The starting design was an 84-residue helical minibinder that laid its first two helices against a polymerase beta nucleotidyltransferase domain-containing protein from Clostridia.

Target sequence: MVNKLRELGAQKIILFGSYARGRADVFTDLDIIVILETGLPFVERTGYVYRELAPRVPSDILVYTPEEWQRMQDRPFIRQALAEGKILYEKSTR

Starting binder sequence: SMSISDIVLKIIKIFIKHNISPEDMRDFLKLILDMTDEKLIDRIVDLIEEVKKDKGPRDWEKHKAAQEAKEILERYLREAERRQ

A model of the two together, with the target as the first chain:
């Protein structure tokens, strides 16, 4: 999953929710935030990511652009997701 | 391939599952989905809050309010797709 999202150009991948809290079971959906540079609107980029990723487990994936991410980082939902979650990948700024 | 209906269900599921606040839901609808109709935005938020008041029923998808929110979002997103 992470390697494929990196191949698609993901700049950051965040695991949150039940999996990040260690409360996942076989029926738990994976909760993922992906930051991806794209001009596509939300519906199209979400469909693109799901099609290319073809997740083997039930997954809830939110795809933000870098610009959207900058605007949303201080919102309570995102702050909570970052506080309880795990950054699985972050592109180097070097 | 995911349909618009599948994507809408995931959005609503995330709002309910993570107890997303009314303000955060409005932000997502406006800034991420580019919705501009404040009446539709208000209605969707109110409907999702109604589902939450039932302490997030286990079958939230079958809740009357969730079905109405889904229909509103689907119609908006299908119309937005038509402009592409």
């Amino acid at each position: 999953m992470v390697n494929k999202l990196r191949e698609l150009g993901a700049q950051k991948i965040i695991l949150f929710g039940s999996y990040a809290r260690g409360r996942a079971d076989v029926f738990t959906d994976l909760d993922i935030i992906v930051i991806l540079e794209t001009g596509l609107p939300f519906v199209e980029r979400t469909g693109y990511v799901y099609r290319e990723l073809a997740p083997r487990v039930p997954s809830d994936i939110l795809v933000y652009t870098p610009e959207e991410w900058q605007r949303m980082q201080d919102r309570p939902f995102i702050r909570q997701a970052l506080a309880e979650g795990k950054i699985l990948y972050e592109k180097s700024t070097r | 391939s995911m349909s618009i209906s599948d994507i809408v269900l995931k959005i609503i599921k995330i709002f309910i599952k993570h107890n997303i606040s009314p303000e955060d839901m409005r932000d997502f609808l406006k800034l991420i989905l580019d919705m501009t109709d404040e009446k539709l935005i208000d209605r969707i938020v109110d409907l999702i809050e109604e589902v939450k008041k039932d302490k997030g029923p286990r079958d939230w998808e079958k809740h009357k309010a969730a079905q109405e929110a889904k229909e509103i979002l689907e119609r908006y997103l299908r119309e937005a797709e038509r402009r592409q």

Nothing here was measured in an experiment; all structures and binding effects were predicted by computation.

Binder residues I7, I11, F28, I32 and L33 gathered around target F42. Along helix 1, the binder's K10, K13 and K17 faced the target's acidic D29, D31 and D60, while binder H18, I20 and D24 surrounded target F77. Each step altered the baseline, the best design up to that point.

Step 1 changed K to Q at position 10, I to M at 11, F to Y at 28 and L to M at 33. K10 had formed a salt bridge with target D60, and the others touched target F42. As a result of these mutations, predicted affinity decreased. Q10 hydrogen-bonded to target Y50 and D60, and the F42 contacts survived, leaving no clear culprit.

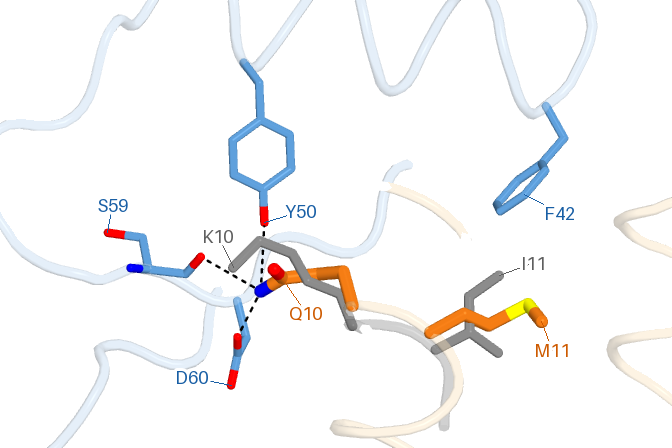
K to Q at position 10 and I to M at 11 near target F42 and D60, with old side chains gray, new ones orange and target residues blue. Dashes in these pictures mark polar contacts in a single prediction; the text counts only contacts that most of the models share.

Step 2 changed M to V at position 2, D to N at 24, I to V at 32 and L to E at 77. The originals had touched target Y50, F77, F42 and V43, respectively. Predicted target engagement fell far below the baseline. No reliable bound arrangement emerged, so contacts could not explain the loss.

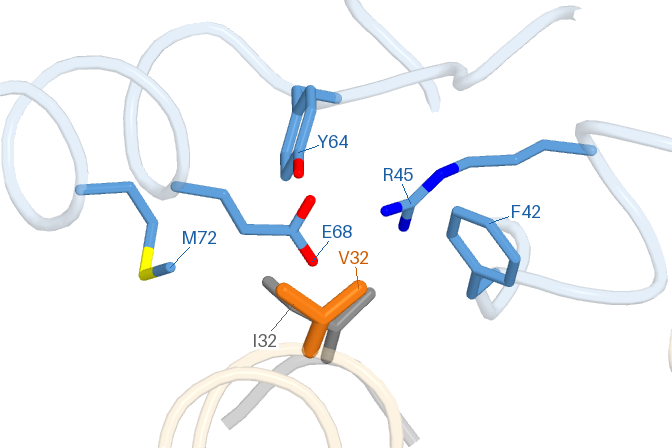
I to V at position 32, with target F42, Y64 and E68.

Step 3 changed I to M at position 7, K to I at 10 and H to F at 18. I7 had rested on target F42, V43 and T46, K10 paired with target D60, and H18 hydrogen-bonded to target D31. Modelled binding was far worse than the baseline's. M7 lost F42, and both polar interactions vanished. Placing a nonpolar ring against the D31 carboxylate may have contributed.

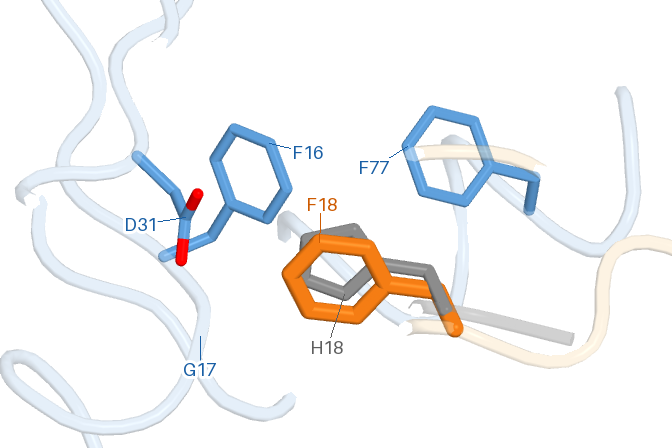
H to F at position 18, with target F16, D31 and F77.

Step 4 changed I to V at position 11, I to T at 14 and Q to R at 84. I11 had touched target F42, I14 lay against target D60 and L62, and the terminal Q84 grazed target P41 and E44. With these mutations, predicted affinity increased, and all three entered the baseline. V11 kept F42, T14 made only faint contacts, and R84 leaned on P41 and paired with E44. That salt bridge plausibly helped, though it was never tested alone.

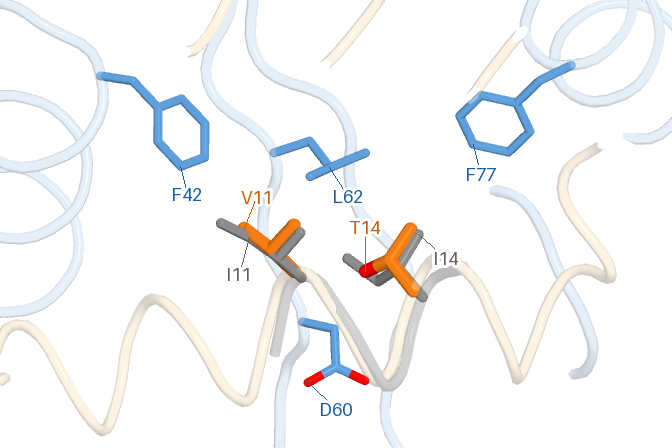
I to T at position 14 and I to V at 11, with target F42, D60 and L62.

Step 5 changed I to L at position 7, K to H at 10 and F to Y at 28. I7 and F28 had flanked target F42, while K10 paired with target D60. The computed effect on engagement was a large reduction. H10 reached target I61, but both L7 and Y28 lost F42, suggesting a disrupted hydrophobic cluster.

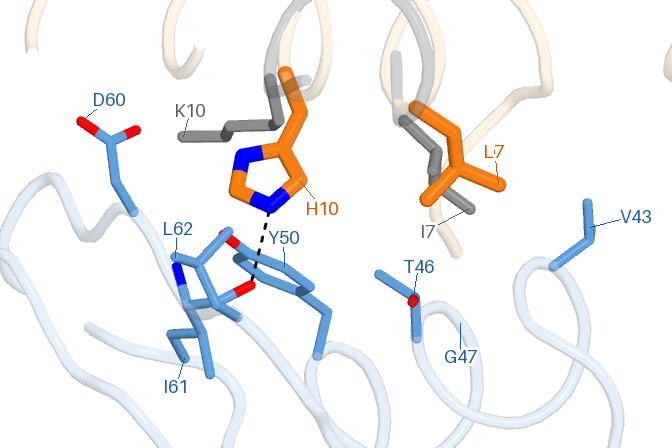
K to H at position 10 and I to L at 7, with target V43, T46, D60 and I61.

Step 6 changed I to M at position 20, a loop residue touching target F77. Predicted binding was better than the baseline's, and M20 was carried forward. Its partner was still F77, so the gain may reflect a longer, more flexible side chain fitting the same ring more closely.

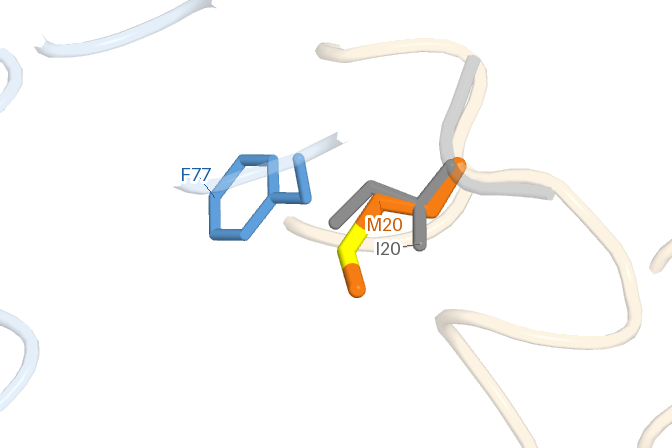
I to M at position 20, beside target F77.

Step 7 changed K to E at position 10, D to E at 24, I to L at 32 and E to D at 81. The originals had faced target D60, F77, F42 and E44, respectively. Predicted affinity dropped sharply as a result. E24 and D81 kept their neighbours, but E10 brought negative charge close to D60, and L32 lost isoleucine's contacts with target Y64, E68 and M72. Repulsion and poorer packing probably both mattered.

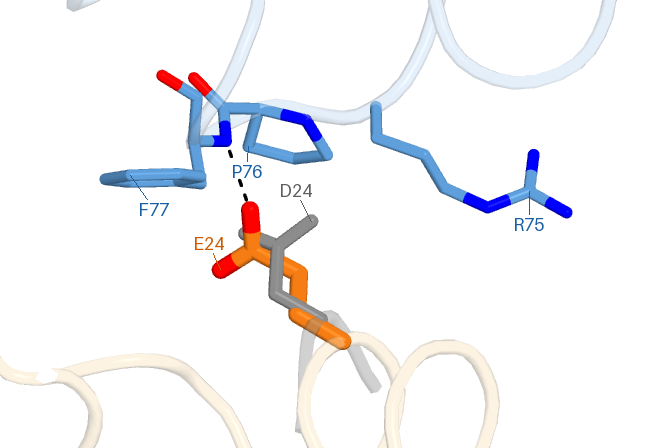
D to E at position 24, with target R75, P76 and F77.

Step 8 changed I to V at position 7, K to L at 10, D to A at 27 and L to E at 31. I7 had touched target F42, K10 and D27 formed salt bridges with target D60 and R75, and L31 touched target M72. Modelled engagement improved, and this became the baseline. V7 kept its partners, L10 lay against D60, and A27 against M72 and R75. Binder E31 now paired with target R71, and binder D24 with R75, perhaps compensating for the surrendered bridges.

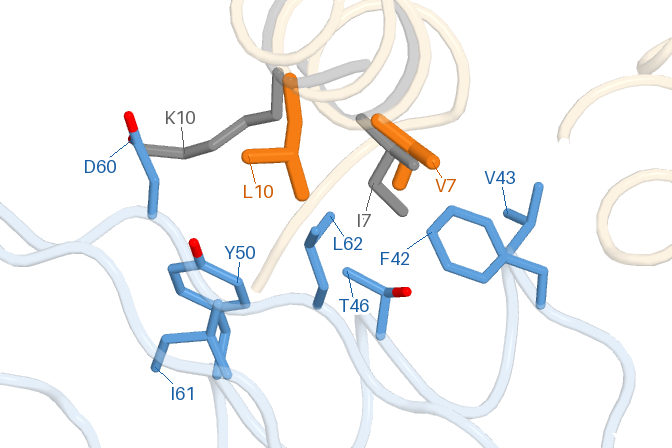
I to V at position 7 and K to L at 10, with target F42, T46 and D60.

Step 9 changed K to D at position 13, H to Y at 18, F to W at 28 and E to W at 31. K13 had paired with target D29 and D60, H18 touched target F77, F28 met target F42, and E31 paired with target R71. Binding was predicted to be worse than the baseline's. The tryptophans made broad contact, but Y18 lost F77 and D13 sat near the like charge of D60. The lost salt bridges may have outweighed the added surface.

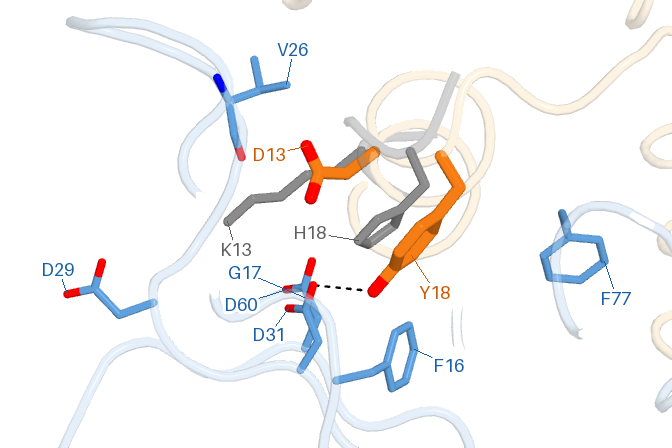
H to Y at position 18 and K to D at 13, with target D29, D31, D60 and F77.

Step 10 changed K to A at position 13, K to Q at 17, E to Q at 31 and E to M at 81. The lysines had bridged to the target's aspartates and E31 to target R71, while E81 sat near target E44. Computed affinity decreased in consequence. M81 settled against target V43 and E44, but the other three positions lost their salt bridges, probably a greater cost than the repulsion relieved.

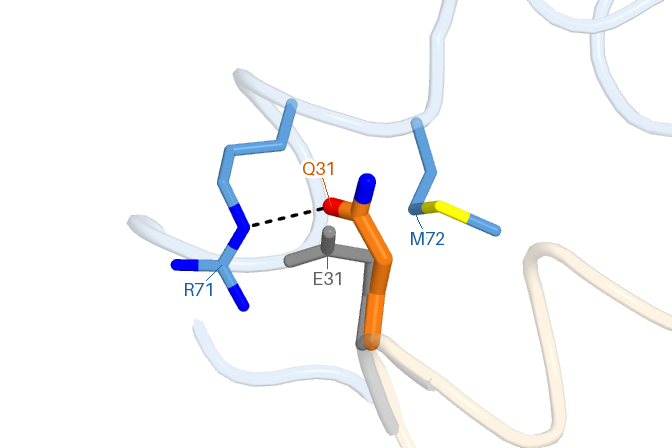
E to Q at position 31, with target R71 and M72.

Step 11 changed V to I at position 7, A to V at 27 and L to V at 33. V7 and L33 had touched target F42, and A27 target M72 and R75. Predicted engagement was comparable to the baseline, which was retained. All three positions kept their partners, suggesting room for modest changes in aliphatic size.

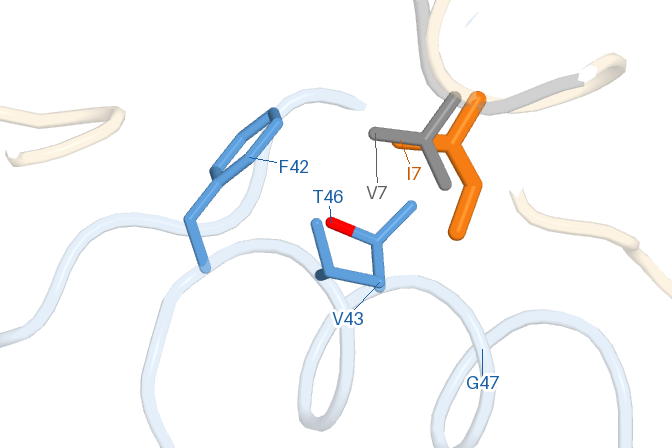
V to I at position 7, with target F42, V43 and T46.

Step 12 changed V to I at position 7, L to M at 10 and E to D at 23. V7 had touched target F42, L10 met target D60, and E23 made a backbone hydrogen bond with target R75. Expected binding was on par with the baseline, which stood. M10 additionally reached target Y50 and I61, without evident net benefit, and D23 preserved the backbone bond.

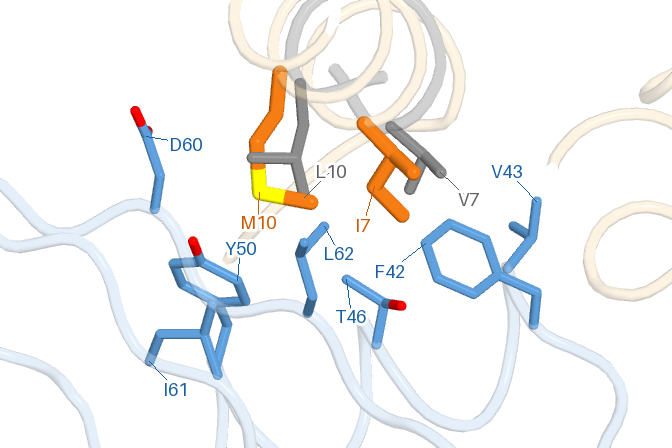
L to M at position 10 and V to I at 7, with target F42, Y50, D60 and I61.

Step 13 changed L to V at position 10, E to R at 23, L to V at 77 and E to D at 81. The originals had faced target D60, R75, V43 and E44, respectively. Following these mutations, predicted affinity decreased. R23 only brushed R75, without the hydrogen bond, while the rest kept their neighbours. That loss or the shorter hydrophobic side chains could have been responsible.

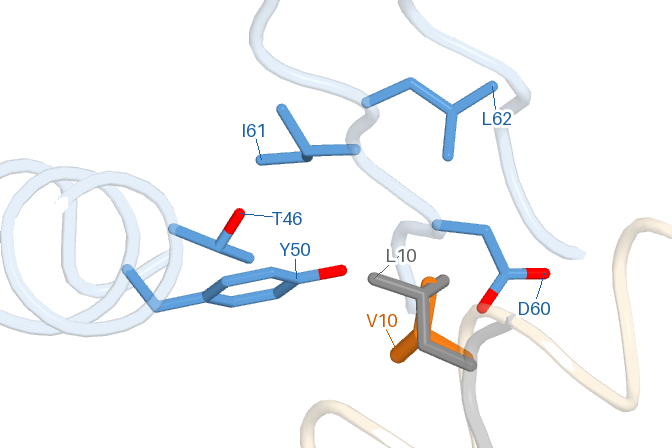
L to V at position 10, with target Y50, D60 and L62.

Step 14 changed L to N at position 10, M to R at 20 and D to Y at 24. L10 had touched target D60, M20 and D24 flanked target F77, and D24 also paired with target R75. Computed engagement was greatly reduced. The binder could not be placed with confidence, possibly because new charge and bulk disturbed the fit around F77.

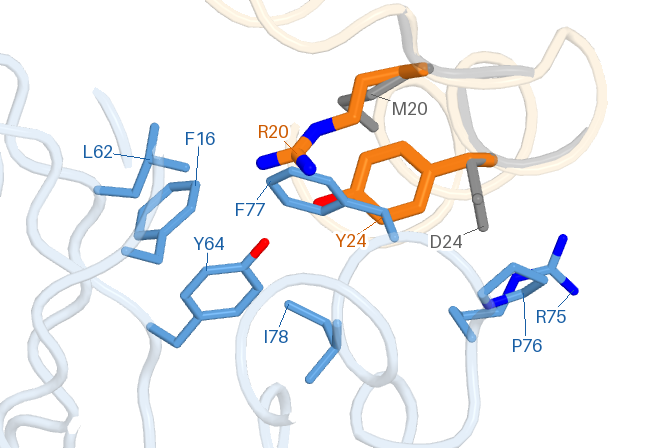
D to Y at position 24 and M to R at 20, overlaid on the earlier design's pose near target R75 and F77.

Step 15 changed I to Y at position 32, where isoleucine had nestled among target F42, Y64, E68 and M72. Predicted binding was far worse than the baseline's. Y32 gained a hydrogen bond to the backbone of target V63 but lost E68 and M72, and binder F28 came away from F42. The ring was probably too large to fit without displacing its neighbours.

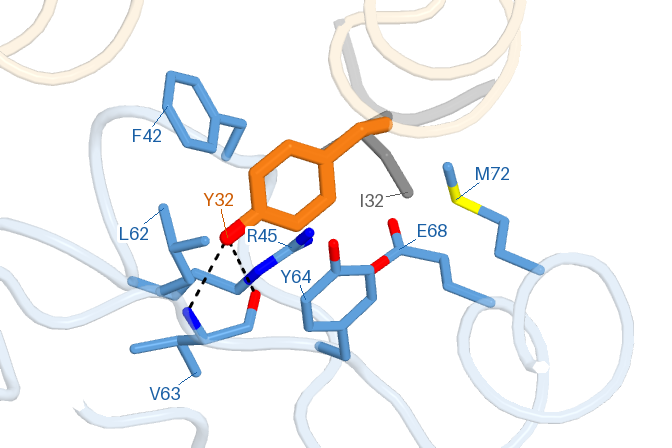
I to Y at position 32, with target F42, V63, Y64 and M72.

Step 16 changed K to D at position 39, a helix 3 residue with no lasting target contact. Predicted affinity held after the mutation, and the baseline stayed. D39 likewise found no partner, which probably made the charge reversal harmless.

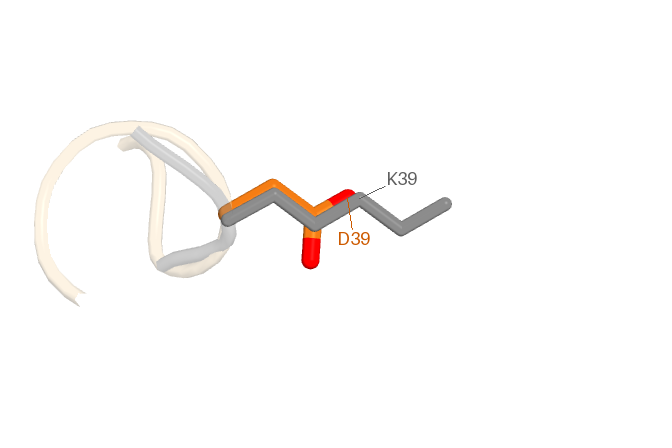
K to D at position 39, with no target residue near enough to draw.

Step 17 changed E to Y at position 31, where glutamate had paired with target R71 and touched target M72. Modelled engagement was comparable to the baseline, so E31 remained. Y31 lay against both residues, its ring apparently making up for the salt bridge.

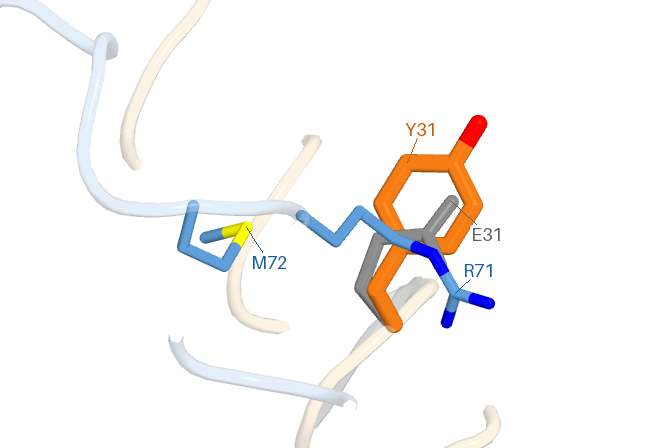
E to Y at position 31, with target R71 and M72.

The best design overall combined the mutations of steps 4, 6 and 8. It had a confidently modelled interface and was predicted to bind far better than the start.

Final binder sequence: SMSISDVVLLVIKTFIKHNMSPEDMRAFLKEILDMTDEKLIDRIVDLIEEVKKDKGPRDWEKHKAAQEAKEILERYLREAERRR

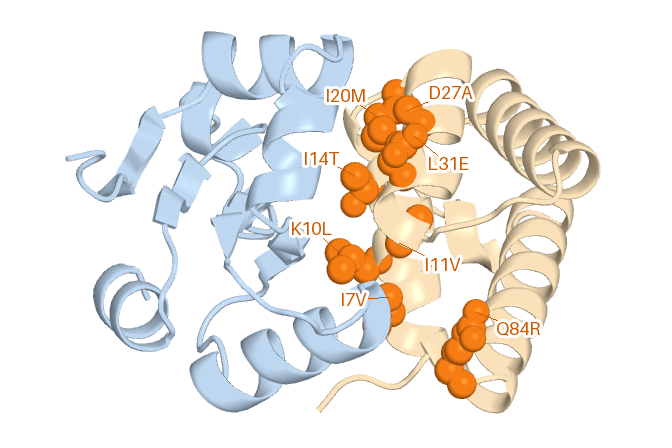
The final complex, with the target pale blue, the binder pale orange and side chains that differ from the start as orange spheres.

The predictions favored a closely fitted hydrophobic cluster around target F42, built from V or I at binder position 7, aliphatic residues at 11 and 33, F28 and especially I32. Around target F77 they favored binder M20, the only gain traced to a single mutation, alongside H18 and D24, which also made polar bonds to target D31 and R75. Binder K13 and K17 suited the target's aspartates, and binder R84 complemented target E44. Binder position 10 accepted L or M, and position 31 either E or Y.

The clearest thing to avoid was tyrosine at binder position 32. On the weaker evidence of combined mutations, the predictions also disfavored larger rings at 28, replacing H18, acidic residues facing target D60, and removing the lysines at 13 and 17.